# Minibinder against a Big-1 domain-containing protein

Target, from Pseudomonadota (possibly a single domain of the protein): MAVNYAAALKTARMQAVADAIDAGSGPGTLEIATTGFASVLAILTLADPCGTVSGSVLTLDTTPAIEDSAANATGTAAVARIKDSNGNVIVNNLTVGTSATDIVLTSTSITTGQLVQVTSATFTHAT

Starting binder, 75 residues: GNIEDLRKELAGKVSKEALDKIQHYKGQEPKKANDPFFQLKVAIKAYEEGIITKEQFDKKEDVIIKKIEEEEKKQ

The two are predicted to dock like this:
């Protein structure tokens, strides 16, 4: 028999995640990198508030798309993380792909100077 | 107000052209991901933390300025 948390508690925990991302003055960021964060390819600006919580899911505000106007480096996007405005990592080890990942891109091949946009990002209560 | 506070925060960290464009920007209080104040703050922070070079910062700044100019033409 697995431990189950109350639905309202899961919502409150995800709201705490959203509030942590929004901490400080200014927006949080979504960093997209190669495997193991060996190279940070793009640093995308989040909205503030970064998103909304419904049920156990935090959905980032991607209307309009969150973006980096000019990618830092060339590489294959594999992982991502979210920092608050002070640079503290709030959410780590997000998966990146063209479908069925935490962060969905049109292509994982990123080239220096490229516009990088994310149009869908959702995070569900863990464990 | 809020624009003047942002102007002070950005002064000395962005080009005069960027500061002038931001000072005269007609947008609402920054909230959305495409807001040029937010995009400049993120770029400044990335440069200050050493994640990006000065050349990369200048490129991002130039793109942000051009986006503001394009929005002005639509109005």
């Amino acid at each position: 028999m697995a431990v189950n948390y109350a639905a309202a508690l899961k919502t409150a925990r995800m709201q705490a995640v959203a509030d942590a991302i929004d901490a400080g003055s200014g927006p949080g960021t979504l960093e997209i990198a190669t495997t193991g964060f060996a190279s940070v390819l793009a640093i995308l600006t989040l909205a503030d508030p970064c998103g909304t919580v419904s049920g156990s899911v935090l959905t980032l505000d991607t209307t309009p798309a969150i973006e980096d106007s000019a990618a830092n480096a060339t590489g294959t996007a594999a992982v991502a993380r979210i920092k608050d405005s002070n640079g503290n990592v709030i959410v780590n080890n997000l998966t990146v792909g063209t479908s069925a990942t935490d962060i969905v891109l049109t292509s994982t091949s990123i080239t220096t100077g490229q516009l990088v946009q994310v149009t869908s990002a959702t995070f569900t209560h863990a464990t | 107000g809020n624009i003047e506070d942002l102007r002070k925060e950005l002064a000395g960290k962005v080009s005069k052209e960027a500061l002038d464009k931001i000072q005269h920007y007609k947008g609402q209080e920054p909230k959305k991901a495409n807001d040029p104040f937010f995009q400049l703050k993120v770029a400044i922070k990335a440069y200050e933390e050493g994640i990006i070079t000065k050349e990369q910062f200048d490129k991002k700044e130039d793109v942000i300025i051009k986006k503001i100019e394009e929005e002005e033409k639509k109005q």

The site on the target combined strand residues, including Thr29, Ile43, Thr45 and Ile66 to Asp68, with loops around Gly24 to Pro27, Leu46 to Asp48, Pro64, Ser69 to Ala73 and Ser85 to Gly87. The binder met it with the loop holding Lys31 to Asn34, helix 3, the loop holding Ile51 and Ile52, and helix 4. Every structure and outcome here was computed, and nothing was measured in the lab. Each mutant was made from the current lead, the best design up to that point, and compared with it.

Mutant 1. Three binder residues were replaced: Phe38 to Lys, Lys45 to Thr and Ile51 to Tyr. On the target, Phe38 had rested against Pro27, Thr45 and Asp48, Lys45 against Asn86, and Ile51 against Val40 and Ile43. Next to the starting design, this mutant was predicted to bind far worse. It could not be placed reliably on the target. Trading a ring for a charge and enlarging a snug aliphatic residue may both have hurt, but the replacements could not be judged separately.

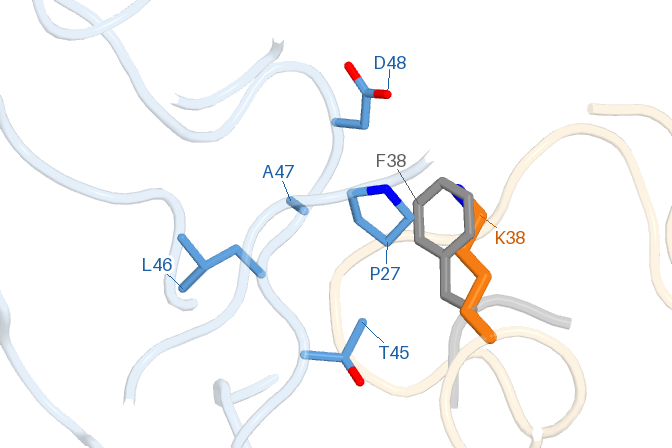
Phe38 to Lys near target Pro27, Thr45 and Asp48, with the old side chain gray, the new one orange and target residues blue. The close-ups each come from a single predicted structure, whose polar contacts are dashed; only those that persist from model to model count as bonds in the text.

Mutant 2. Ala33, a binder loop residue touching target Ile66, was changed to Pro. The replacement weakened predicted binding. Pro33 lay against target Thr45, Leu46, Ala47 and Pro64, but binder Phe38 lost target Asp48, and binder Lys41 lost its hydrogen bond to the target's Ser25 backbone. The rigid ring may have made its own contacts at the expense of helix 3.

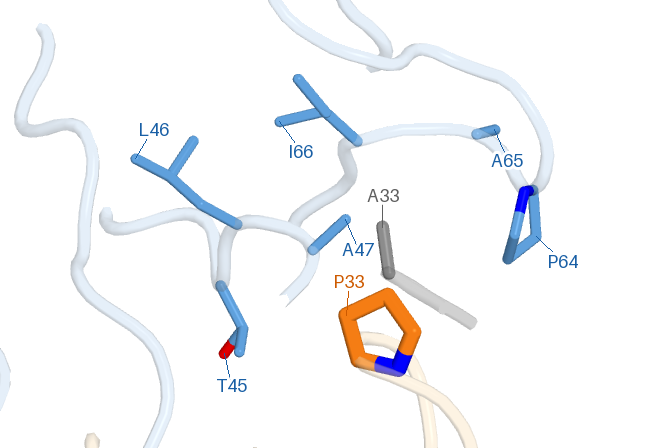
Ala33 to Pro among target Thr45 to Ala47 and Pro64 to Ile66.

Mutant 3. The replacements were Phe38 to Asn, Ile51 to Val and Lys67 to Arg. Phe38 had covered target Pro27, Thr45 and Asp48, Ile51 had touched target Val40 and Ile43, and Lys67 had formed a salt bridge with target Glu67. Predicted binding was worse than that of the current lead. Asn38 made no lasting contact, Val51 reached only target Val40, and Arg67 merely grazed target Ser69. All three positions gave something up, so the loss may have been shared.

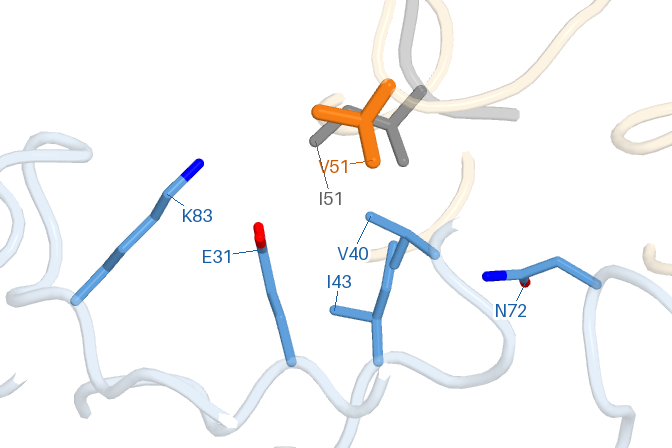
Ile51 to Val near target Val40 and Ile43.

Mutant 4. Lys41 in binder helix 3 was changed to Arg. The lysine had touched target Gly26 and hydrogen-bonded to the backbone of target Ser25. The binder bearing Arg41 outperformed the current lead in the prediction and took its place. Arg41 stayed against target Gly26 and hydrogen-bonded to both target Ser25 and the backbone of target Ser85. Its guanidinium group, with more reach and more donors, probably let it bridge the two loops.

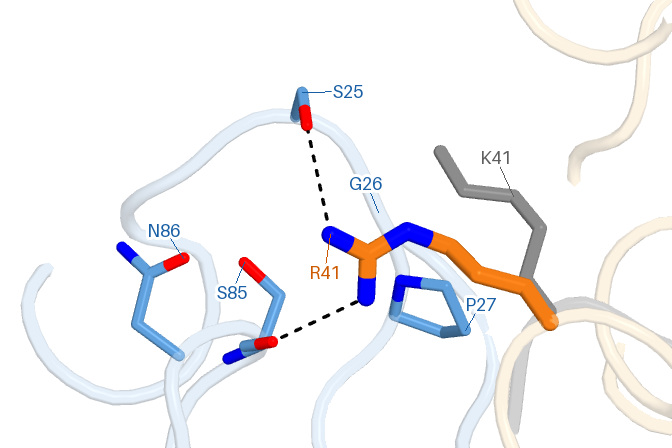
Lys41 to Arg beside target Ser25, Gly26 and Ser85.

Mutant 5. This mutant combined Val42 to Ala, Ile51 to Phe and Lys60 to Ser. Val42 had sat on target Thr29 and Thr45, and Ile51 on target Val40 and Ile43. Lys60 had made a salt bridge to target Asp68 and hydrogen bonds to target Asn72 and the Ala70 backbone. Set against the current lead, it was a far weaker binder by prediction, and no dependable arrangement of the complex emerged. Serine is too short to replace that lysine network, though the smaller residue at 42 or the ring at 51 could also have been responsible.

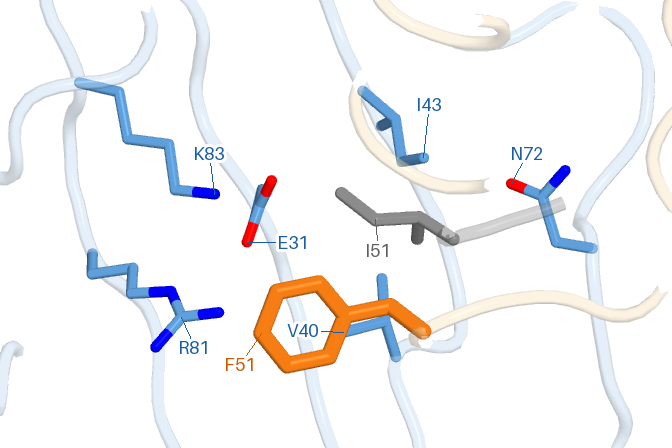
Ile51 to Phe near target Val40 and Ile43.

Mutant 6. Ala33 to Pro was made again, now alongside Arg41, in a lead where the alanine touched target Leu46 and Ile66. The mutant was expected to bind worse than the current lead. The binder shifted, leaving Pro33 on target Thr45 and Pro64. Binder Asn34 and Gln39 gained hydrogen bonds, but binder Lys31 lost its backbone bond to target Asp48, and binder Lys32 its salt bridge to target Asp61. Proline again seemed to disturb its neighbours' hold.

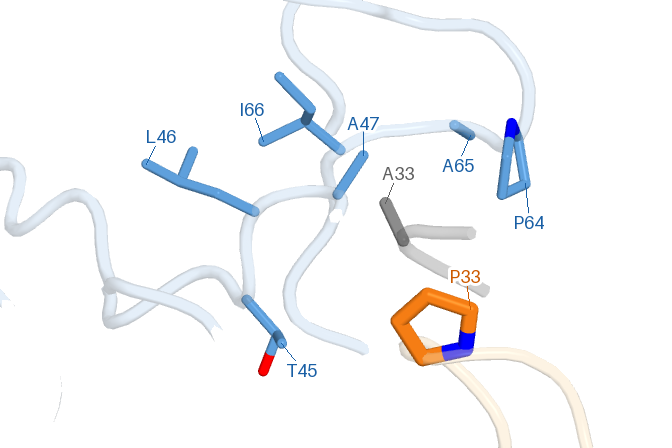
Ala33 to Pro near target Thr45, Leu46, Pro64 and Ile66.

Mutant 7. Binder Gln39, which lay against target Thr45 and hydrogen-bonded to target Glu67, was changed to Arg. This sharply weakened predicted binding. Despite the acid nearby, Arg39 formed no salt bridge and only brushed target Thr45, while binder Lys31 and Lys32 lost contacts. Arginine was probably too long for a space that suited glutamine.

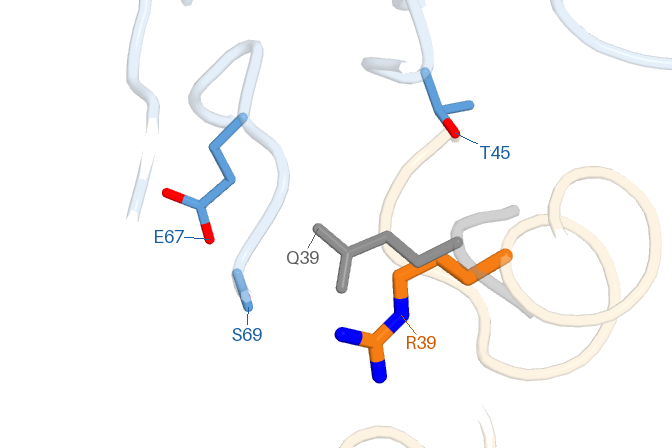
Gln39 to Arg near target Thr45, Glu67 and Ser69.

Mutant 8. Binder Phe38, then in contact with target Pro27 and Asp48, was changed to Leu. Predicted binding was on par with that of the current lead, which was retained. Leu38 made only a glancing contact with target Thr45, and binder Arg41 lost target Gly26 and Ser85 while gaining a bond to the Ser25 backbone. The contacts did not explain why this cost so little, but a ring at 38 was apparently dispensable in this design.

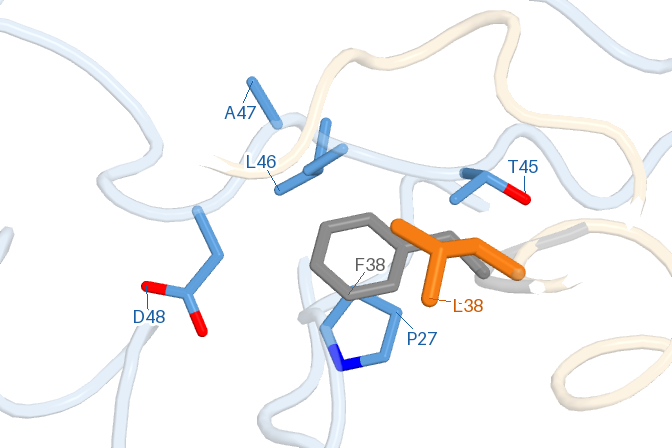
Phe38 to Leu near target Pro27, Thr45 and Asp48.

Mutant 9. The replacements were Ala33 to Pro, Asn34 to Asp and Phe38 to Trp. On the target, Ala33 had touched Leu46 and Ile66, Asn34 had touched Pro64, and Phe38 had touched Pro27 and Asp48. This binder far outperformed the current lead in the prediction, and all three replacements were carried forward. Pro33 nestled against target Ala47, Pro64, Ala65 and Ile66, Asp34 kept target Pro64, and Trp38 covered target Gly26 and Pro27. Binder Lys31 also reached target Ser25 to Pro27, although binder Lys32 lost its contacts. A broad indole suits an exposed glycine and proline surface, and may have helped seat the stiffened loop. Proline alone had been unfavorable, so the gain probably depended on one or both of its partners.

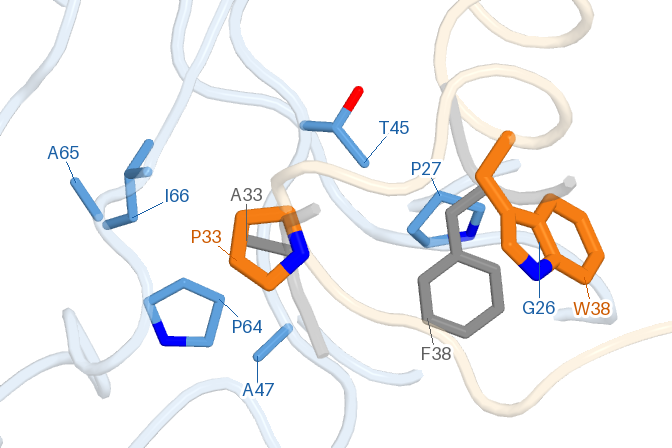
Ala33 to Pro and Phe38 to Trp, with target Gly26, Pro27, Ala47 and Pro64 to Ile66.

Mutant 10. The replacements were Gly1 to Asp, Asp5 to Glu and Ile44 to Ala, all at binder positions without sustained target contact. Set against the current lead, the mutant was a much weaker binder by prediction. The new residues also stayed clear of the target, and binder Lys60 no longer lay against target Asn72. The contacts explained little, though shortening Ile44 may have loosened the support for helix 3.

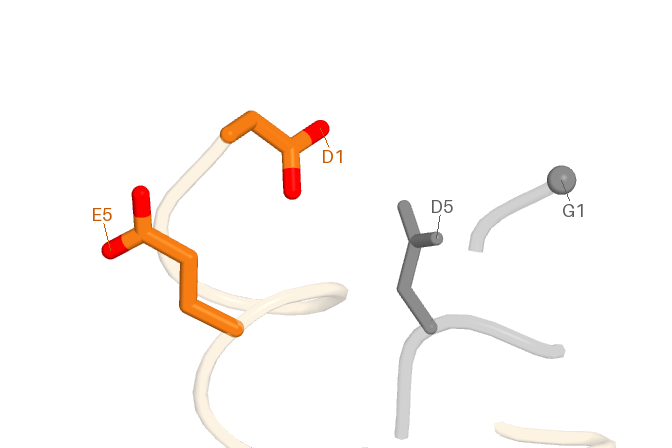
Asp5 to Glu and Gly1 to Asp, with the old binder laid onto the new pose and no target residue close enough to draw.

Mutant 11. Gln28, a binder loop residue that did not engage the target, was changed to Glu. Next to the current lead, this mutant was computed to bind far worse. Glu28 made no contact either, but binder Lys31 let go of target Ser25, Gly26 and Pro27, while binder Lys32 returned to target Asp61 and Pro64. The added charge may have rearranged this lysine-rich loop.

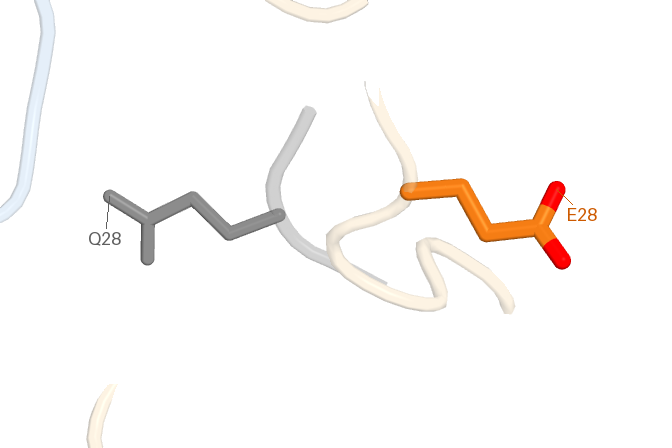
Gln28 to Glu, with the old binder laid onto the new pose and no target residue near enough to show.

Mutant 12. This mutant combined Ala11 to Lys, Lys16 to Pro and Ile44 to Ala, none of which had been a steady contact position. Together they greatly weakened predicted binding. The new side chains remained off the target, yet binder Lys31 lost target Gly26 and Pro27 and its backbone bond to target Asp48. An indirect effect through the binder's fold was plausible, but could not be assigned to one replacement.

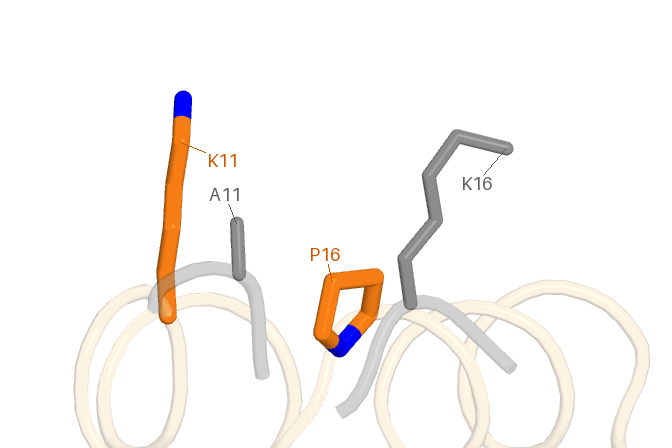
Ala11 to Lys and Lys16 to Pro, with no target residue within drawing range.

Mutant 13. Ala11 to Lys and Lys16 to Pro were joined by Asp35 to Asn, another binder position with no regular target partner. Predicted binding was worse than that of the current lead. None of the new residues engaged the target, and binder Val42 gained target Thr45, so the contacts did not account for the decline. It was milder than in mutant 12, which could reflect either keeping Ile44 or adding Asn35.

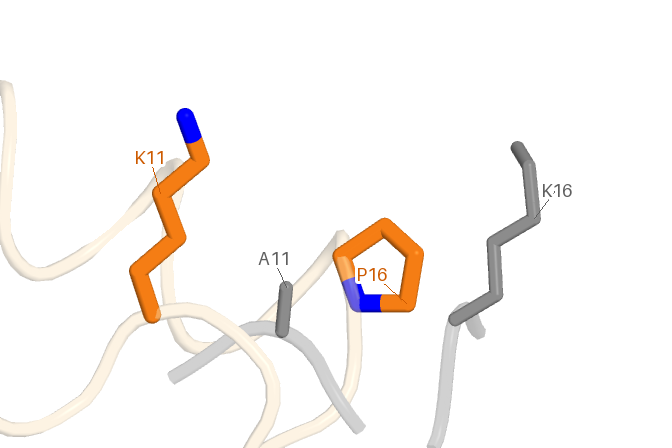
Ala11 to Lys and Lys16 to Pro, with no target residue close enough to draw.

Mutant 14. The replacements were Lys31 to Arg, Lys60 to Leu and Ile64 to Met. Lys31 had held target Ser25 to Pro27 and bound target Asp48 through both a salt bridge and a backbone bond. Lys60 had engaged target Asp68, Ala70 and Asn72, while Ile64 had only skimmed target Ser69. This binder badly underperformed the current lead in the prediction, and its position on the target was uncertain. Leucine can make none of the polar side-chain bonds of Lys60, a likely cause, although Arg31 and Met64 could not be cleared.

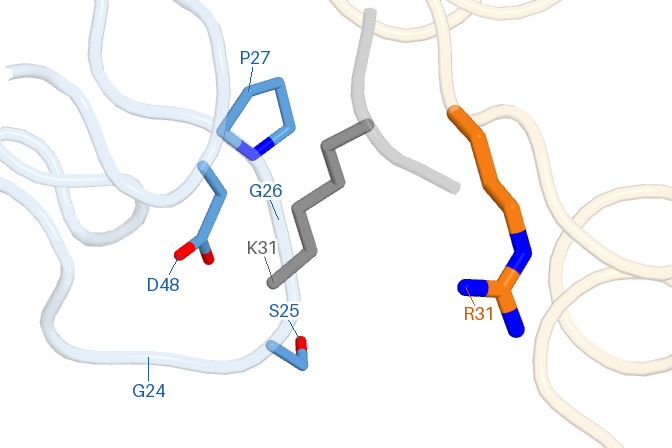
Lys31 to Arg near target Ser25 to Pro27 and Asp48, with the mutant laid onto the earlier design's pose.

Mutant 15. Tyr47 in binder helix 3, which had no stable contact with the target, was changed to Lys. Set against the current lead, the mutant was expected to be a far weaker binder. Lys47 made no contact, and binder Asp34 gained target Glu67. This left the result unexplained, though the tyrosine ring may have braced the binder's own helices.

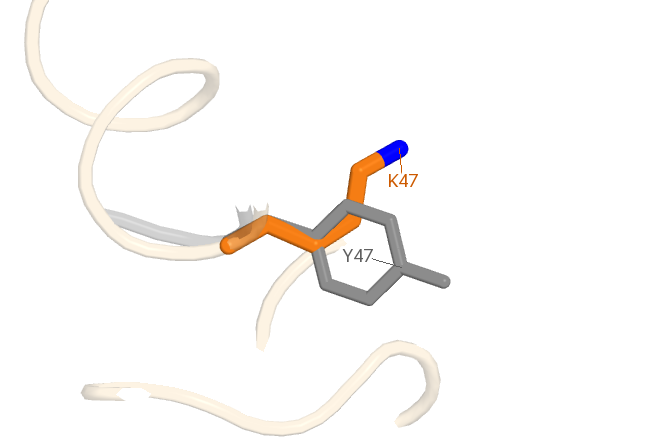
Tyr47 to Lys, with no target residue near enough to show.

Mutant 16. Gln28 to Glu was combined with two reversions, Asp34 to Asn and Trp38 to Phe. Gln28 had been off the interface, Asp34 had touched target Pro64, and Trp38 had covered target Gly26 and Pro27. The mutant was predicted to bind far worse than the current lead. Asn34 added target Glu67, Phe38 kept only target Pro27, and binder Lys31 and Gln39 each lost a hydrogen bond. Glu28 had been very damaging alone, so the cost of the reversions could not be established.

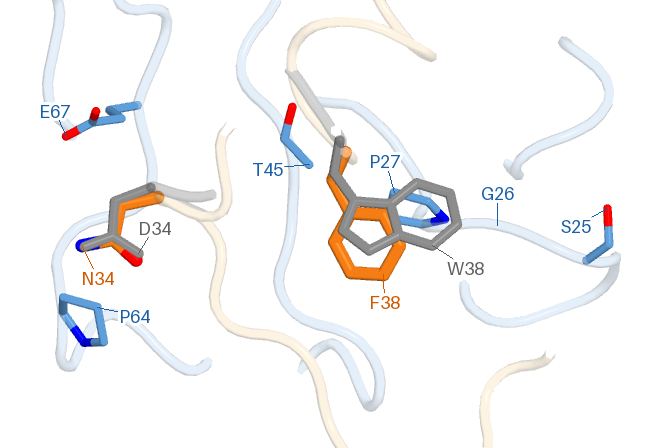
Trp38 to Phe and Asp34 to Asn, with target Gly26, Pro27, Pro64 and Glu67.

Mutant 17. Lys16 in binder helix 2, away from the target, was changed to Pro by itself. This strongly weakened predicted binding. Pro16 touched nothing on the target, but binder Lys31, Lys45 and Lys60 each lost a contact, with target Ser25, Asn86 and Asn72 respectively. Proline may have altered the helix and thereby the binding face. All three mutants carrying it fell behind, although the contacts did not show why mutant 13 suffered less.

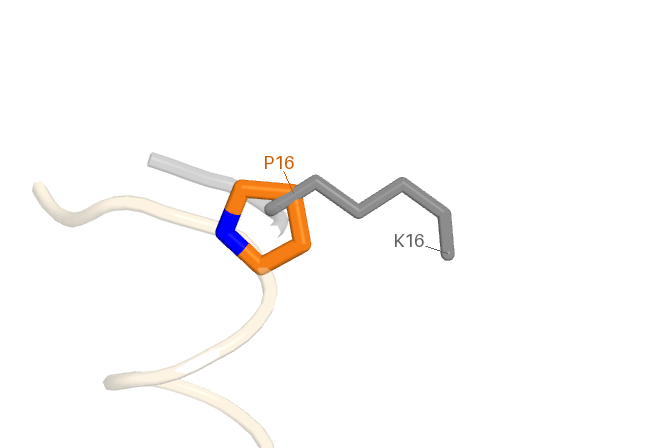
Lys16 to Pro, with no target residue within drawing range.

The best design overall was mutant 9, carrying Ala33 to Pro, Asn34 to Asp, Phe38 to Trp and Lys41 to Arg. Its interface was modelled with confidence, and it was predicted to bind far better than the starting design.

Final binder: GNIEDLRKELAGKVSKEALDKIQHYKGQEPKKPDDPFWQLRVAIKAYEEGIITKEQFDKKEDVIIKKIEEEEKKQ

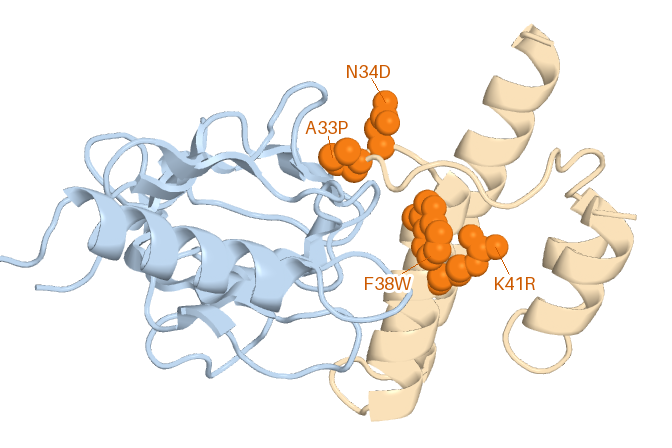
The whole final complex, with the target pale blue, the binder pale orange and the side chains that differ from the start as orange spheres.

The predictions favored a binder that covered the target's small, exposed residues and met its acids with well-placed lysines. At one end, binder Lys31 held target Asp48 and the Ser25 to Pro27 loop, Trp38 lay over target Gly26 and Pro27, and Pro33 fitted against target Ala47 and Pro64 to Ile66. Proline was favored only in the company of Asp34 and Trp38. Arg41 helped when introduced, but kept no steady contact in the final complex.

In the middle, the predictions favored glutamine over arginine at binder position 39, where it hydrogen-bonded to target Glu67 and Ser69. Compact hydrophobic residues completed the packing, with binder Val42 on target Thr29, Ile51 on target Val40, and Val63 on target Ser69 and Ala70. Along helix 4, binder Lys60 and Lys67 paired with target Asp68 and Glu67, and Gln56 bonded to target Asn72. These positions were changed only in combinations or not at all, so their individual importance remained an inference.

The predictions went against combinations that removed Lys60, resized Ile51 or shortened Ile44. They also disfavored Glu28, Pro16 and Lys47 in the binder, each of which was very costly alone without engaging the target, probably because the residues that shape the binding face mattered along with those on it.